# Design review: a minibinder for a Dyella HigA antidote protein

The target was a HigA-family addiction module antidote protein from Dyella, or possibly one domain of it.

Target sequence: MQLDNTAPLRDPGVVLRDDYLRPLAWSTRDLAQSSGVPAWLLRRIMKGAPLHAEEAFRLGVALRTSPFYWLALQARYDLWRFECELAQD

Starting binder: MEKDLEKQLLNLLKRKIEGGKEIMKEVDSSEDFEYFVSYMEVEFKEISEYLEFLRSIDDSEEVEEAIEAAKDLKESFENFVKEFRKKKKQ

Predicted starting complex, target first:
Amino acid sequence: MQLDNTAPLRDPGVVLRDDYLRPLAWSTRDLAQSSGVPAWLLRRIMKGAPLHAEEAFRLGVALRTSPFYWLALQARYDLWRFECELAQD
Amino acid sequence: MEKDLEKQLLNLLKRKIEGGKEIMKEVDSSEDFEYFVSYMEVEFKEISEYLEFLRSIDDSEEVEEAIEAAKDLKESFENFVKEFRKKKKQ
Repeated sequence: MQLDNTAPLRDPGVVLRDDYLRPLAWSTRDLAQSSGVPAWLLRRIMKGAPLHAEEAFRLGVALRTSPFYWLALQARYDLWRFECELAQD
Repeated sequence: MEKDLEKQLLNLLKRKIEGGKEIMKEVDSSEDFEYFVSYMEVEFKEISEYLEFLRSIDDSEEVEEAIEAAKDLKESFENFVKEFRKKKKQ
């Protein structure tokens, strides 16, 4: 399988913002209230901070996804970034 | 471990340290405080594990700088928690 390294993989924060908050017309505060994840952490996640199991569970409940969805996005992004950096060397 | 792998782990560690500094600037309420503590404990556990590994295989100045930055962040965190809890106990 070939990997296309010219198109960056979206991290979970980008997916959260662009695929969930924007289409739902939710603010970060709305999501914080719905999920119980603090708004400051949601803002950091949207800027690339890591998402842990607790956030994955809470987001899954609030957004009607599996918690594994968020954890998989995090792991896939970390692995993709790692592979891209190795390939450039 | 490959040299490139060590560099990627060091870069990840640096990003965690910088992220921690930014998070501490944003925490501003007692409702979020225990969540903040729990989140940072996970981060420090990972930082500690990465530091232990890097120290065992690499004596470079870059690794030493990361160790000092992690110590500074941990001290800042501990002071922040101590000050916050002192106010809440009153």

Nothing was tested at the bench, so all structures and effects on binding are model predictions.

## Around target W40, L41 and R44

The first candidate combined R15Q, E22R and Y35M. Binder R15 and E22 had rested against target R81 and R44, respectively. Y35 had covered target P38, L41, E54, E55 and R58, hydrogen bonding to E55. Computed binding fell sharply, and the starting design remained the incumbent. No reliable pose emerged. Losing the tyrosine's ring and hydroxyl was a plausible cause, as was placing arginine beside target R44.

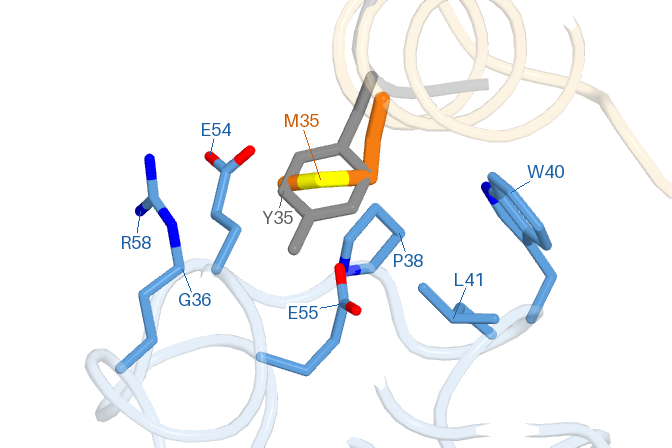
Y35M overlaid on the earlier pose near target P38, L41 and E55, with the old side chain gray, the new one orange and target residues blue. Throughout, dashed lines are the polar contacts of just the one model drawn; a bond that most other predictions lack is treated as absent in the text.

V27D put a charge on a loop residue that had leaned on target W40. Predicted binding held level, so the incumbent stayed. D27 found no lasting partner, but binder S29 met W40 and binder D28 formed a salt bridge with target R43, perhaps compensating.

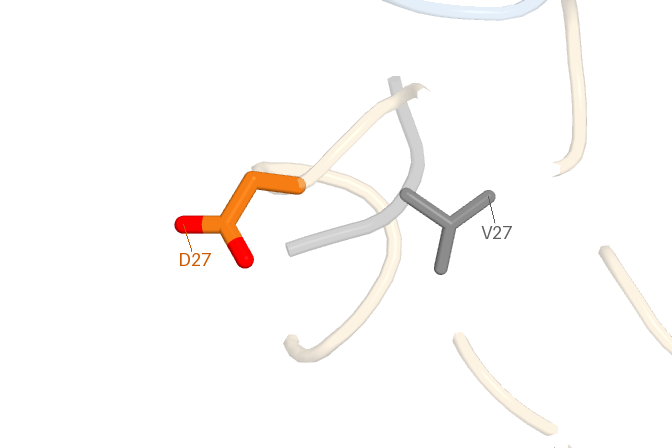
V27D, with the old binder overlaid on the new pose and no target residue near enough to draw.

E26D shortened an acid lying against target R44. It was expected neither to help nor to hurt, and was not kept. Aspartate preserved the contact and added a salt bridge to R44, without evident benefit.

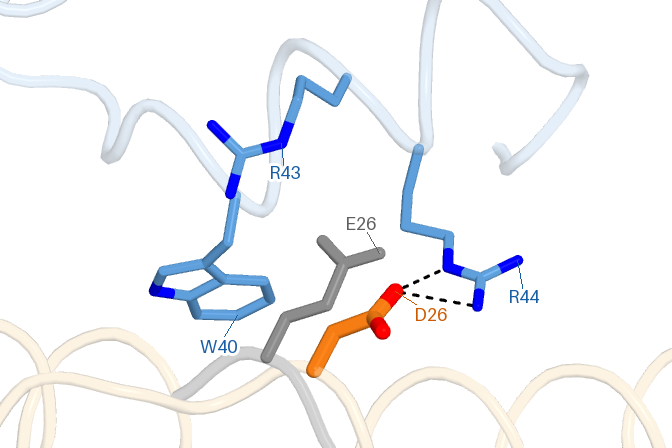
E26D beside target W40, R43 and R44.

Y35K and Y39E replaced two helix 2 tyrosines: Y35, with its broad footprint, and Y39, which had touched target L41 and H52 and hydrogen bonded to the P50 backbone. The pair was predicted to destabilize the complex severely. Its pose was uncertain, but flexible charged chains probably covered this partly nonpolar surface poorly.

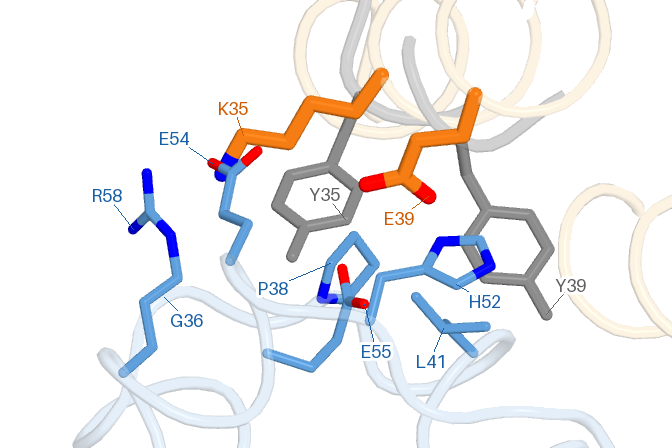
Y35K and Y39E overlaid on the earlier pose near target L41, H52 and E55.

Next came I23V, D32E and Y39S. Binder I23 had sat against target W40 and R44, D32 against P38 and W40 with a hydrogen bond to the latter, and Y39 against L41 and H52. This candidate was expected to be a much weaker binder. It could not be placed confidently. Shrinking two packing residues may have left gaps, though no mutation could be singled out.

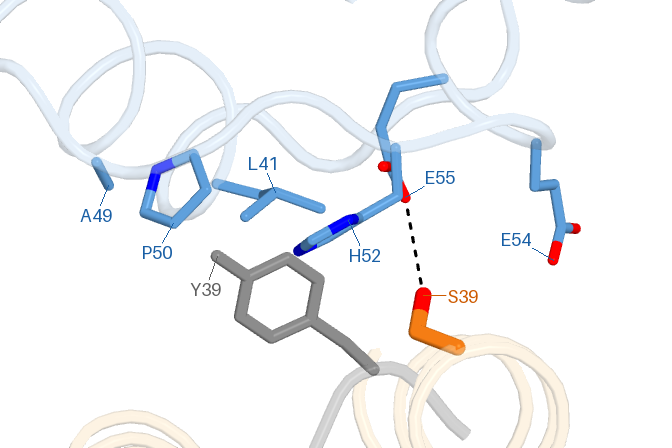
Y39S near target L41, P50 and H52.

## Helix 1 and the target's C-terminal end

D4S trimmed a residue that had touched target L86. Computed binding was essentially unchanged, and D4 stayed. Serine only grazed target L86 and D89, suggesting that this peripheral contact mattered little.

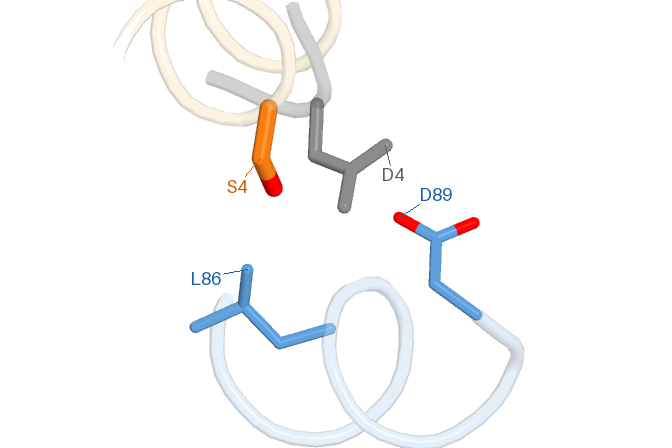
D4S near target L86 and D89.

L12E introduced an acid where leucine had made no persistent target contact. It was predicted to stabilize the complex, and the candidate became the incumbent. E12 formed a salt bridge with target R81. That likely explained the gain, giving a complementary charge to an arginine that had been facing the binder's own R15.

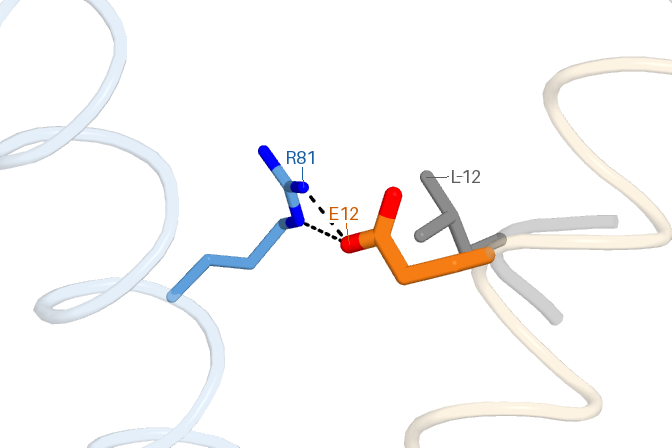
L12E beside target R81.

## Both helices, from target W40 to D89

E22Q, Y35V and F36W altered the binder's contacts with target R44, the patch around E55, and W40, respectively. Computed binding dropped steeply. The model settled on no convincing pose. Valine could hardly have filled the space of Y35, and tryptophan may have crowded target W40.

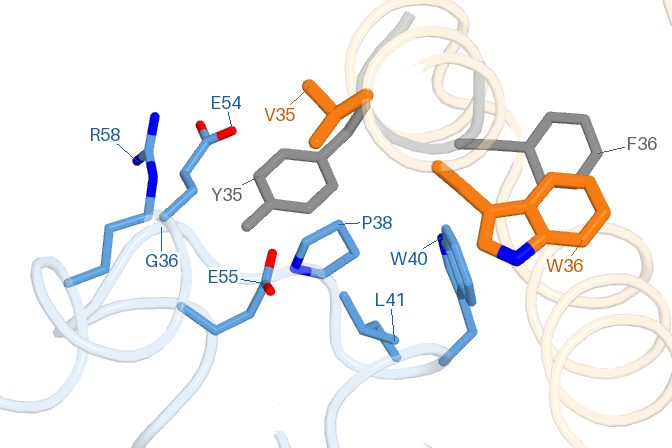
Y35V and F36W overlaid on the earlier pose near target P38, W40 and E55.

R15Y, Y39H and V42L changed the arginine near target R81 and two residues resting on target H52. The combination was expected to hurt badly. With no trustworthy pose, the cause stayed open, although histidine may have been too short to reproduce tyrosine's bond to the target backbone.

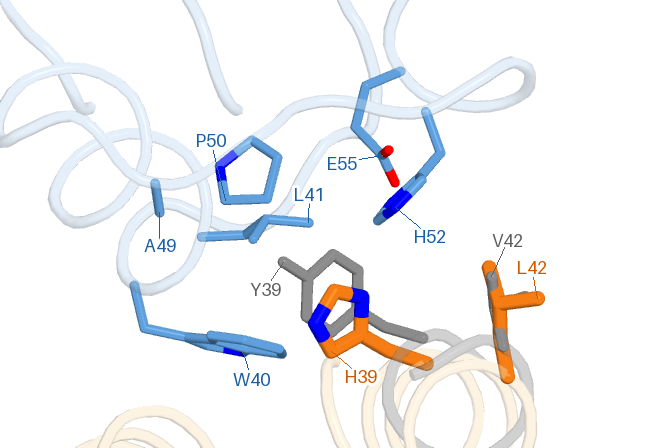
Y39H and V42L near target L41, P50 and H52.

Another candidate carried K7N, R15Q and Y39V. Binder K7 had formed a salt bridge with target D89, R15 had been near R81, and Y39 had spanned L41 and H52. A far weaker binder was predicted, again without a dependable pose. Every Y39 replacement had now fared poorly, which suggested a need for tyrosine, but each had come with other mutations.

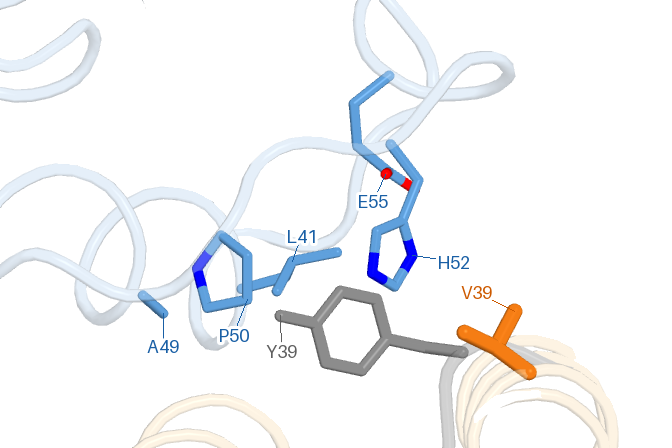
Y39V overlaid on the earlier pose near target L41, P50 and H52.

E26D returned on the incumbent carrying E12, in which E26 already formed a salt bridge with target R44. Computed binding hardly moved, and E26 was retained. Aspartate made the same contacts, so either acid appeared adequate.

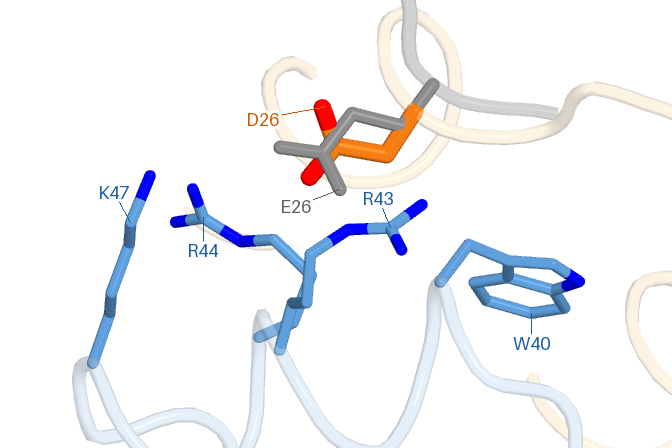
E26D near target W40, R44 and K47.

## Around target R81, F82 and E85

Q8A removed most of a side chain lying on target F82. The predicted stability of the complex stayed about the same, and the mutation was left behind. Alanine merely brushed target F82, E85 and L86, and binder D4 left L86 and neared the like-charged D89. Binder L9 moved against F82, possibly offsetting the losses.

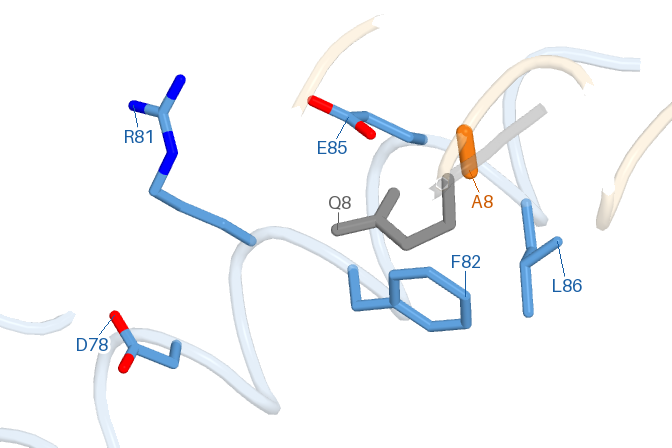
Q8A near target F82, E85 and L86.

L5I and N11K changed residues that had only skimmed target F82 and E85, respectively. Computed binding went up, making this the new incumbent. K11 formed a salt bridge with target D89, while I5 touched F82 and L86 lightly. Binder Q8 gained a hydrogen bond to target E85 and L9 settled on F82, though D4 lost L86. The new charge pair was an attractive explanation, but neither mutation was tried alone.

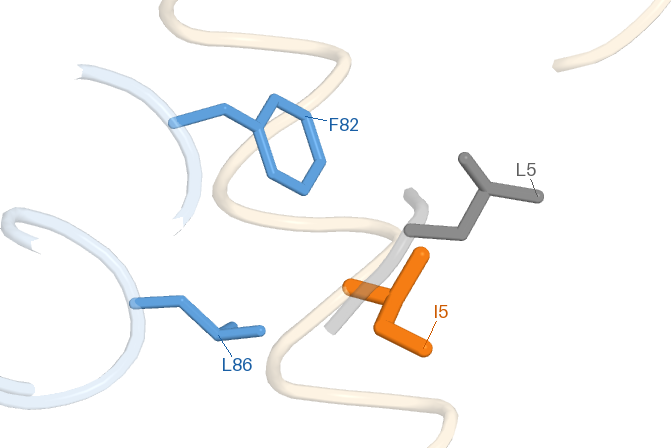
L5I near target F82 and L86.

L9M and R15D followed. Binder L9 had rested on target F82, while R15 had lain along R81 and formed a salt bridge with E85. Together they were predicted to destabilize the complex greatly. M9 still reached F82, but D15 had no stable contact and binder Q8 lost its bond to E85. Arginine's reach and pairing with E85 probably outweighed its repulsion from R81.

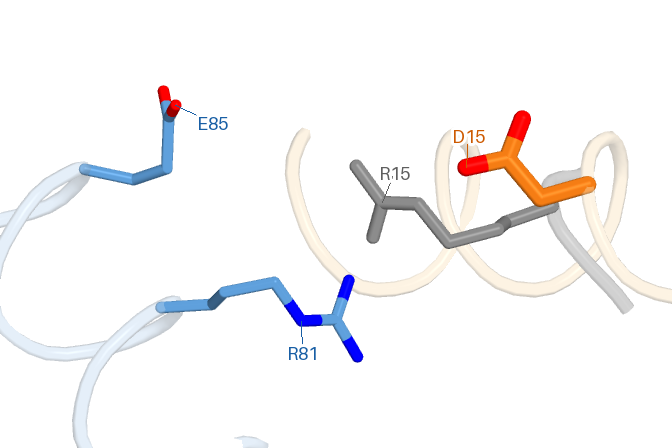
R15D near target R81 and E85.

E12V was paired with E26D. Binder E12 had bridged to target R81 and touched F82, close to the like-charged E85, while E26 had lain against R44. Computed binding went down substantially. V12 lost steady contact with the target, and D26 paired with R44. New contacts from binder D4 and I5 to target L86 and F82 did not compensate. Since E26D alone had been neutral twice, losing the acid at position 12 was the likelier cause.

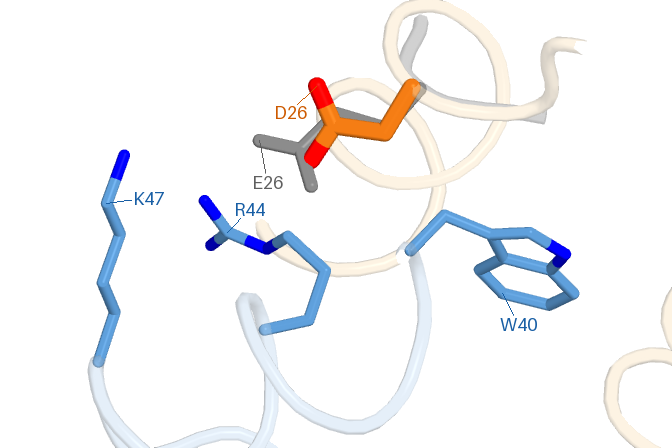
E26D beside target W40, R44 and K47.

## Target W40, H52 and E54

D32Q and V42A changed the loop residue that had touched target P38 and hydrogen bonded to W40, and the valine on target H52. This was expected to be a considerably weaker binder. Q32 kept P38 but lost W40, while A42 still touched H52. The lost tryptophan contact, thinner packing on the histidine, or both could have been responsible.

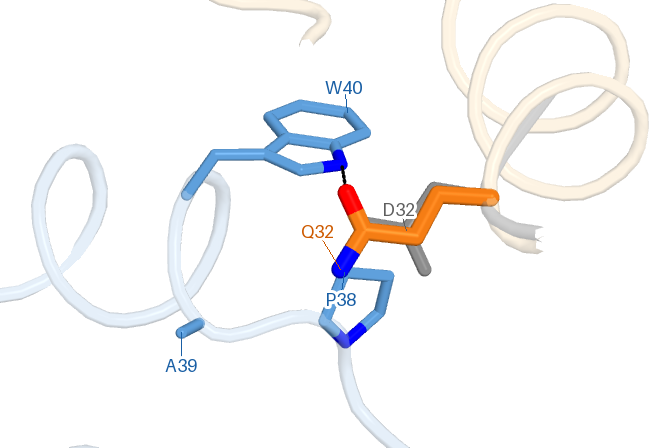
D32Q near target P38, A39 and W40.

R15D, I23V and F36V came together. Binder R15 had engaged target R81 and E85, I23 had touched W40 and R44, and F36 had rested on W40. They were predicted to hurt markedly. Both valines kept their partners, but D15 again made no lasting contact. Binder Q8 lost its bond to target E85, and E22 left R44. The repeated pattern pointed toward R15D, although reduced bulk around W40 may have contributed.

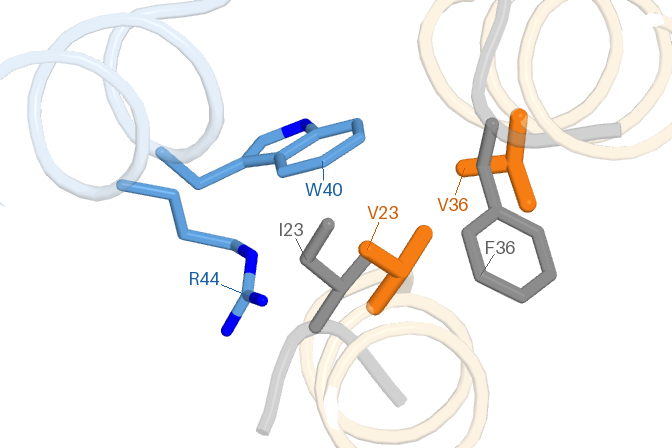
I23V and F36V against target W40 and R44.

S38R, L51V and F53V all fell in helix 2. Binder S38 had scarcely reached target E54, and the other two had no regular target contact. The candidate was expected to be a stronger binder and replaced the incumbent. R38 formed a salt bridge with target E54 despite the nearby R58, and binder Y35 added contact with target V37. The bridge plausibly helped, but the valines, still off the interface, could have acted through the binder's fold.

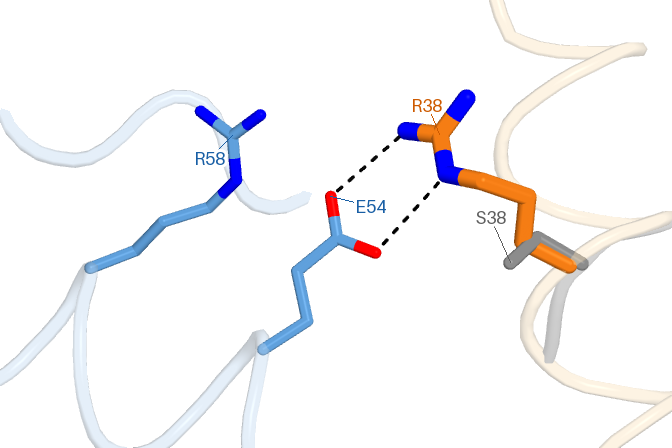
S38R beside target E54 and R58.

## What the target wants

The best design carried L5I, N11K, L12E, S38R, L51V and F53V. Its computed binding was far above that of the start, and its interface was predicted with confidence.

Final binder: MEKDIEKQLLKELKRKIEGGKEIMKEVDSSEDFEYFVRYMEVEFKEISEYVEVLRSIDDSEEVEEAIEAAKDLKESFENFVKEFRKKKKQ

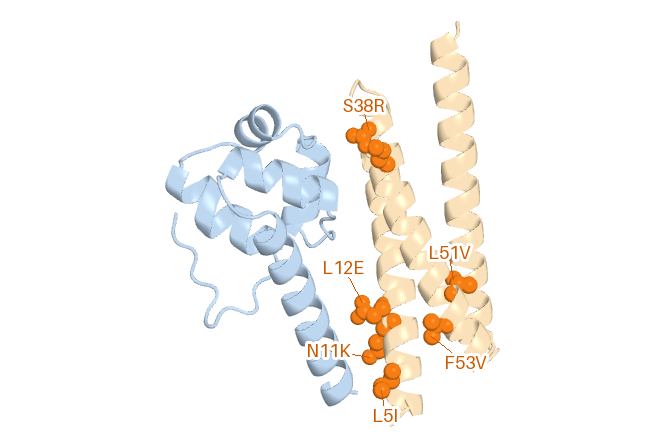
The final complex, with the target pale blue, the binder pale orange and side chains that differ from the start as orange spheres.

The predictions favored a bulky packing surface: binder Y35 across target P38, L41 and E55, Y39 and V42 at H52, and I23, F36 and D32 around W40. Candidates that replaced these residues fared much worse, though always with several mutations at once.

They also favored long, complementary charged side chains. The clearest case was binder E12 opposite target R81, with less direct support for R15 at E85, K11 at D89 and R38 at E54. Binder positions 4, 8 and 27 tolerated the substitutions tried, and position 26 accepted either acid. On this evidence, the changes to avoid were replacing either interface tyrosine, thinning the cover on target W40, removing the acid at binder position 12, and putting aspartate at 15.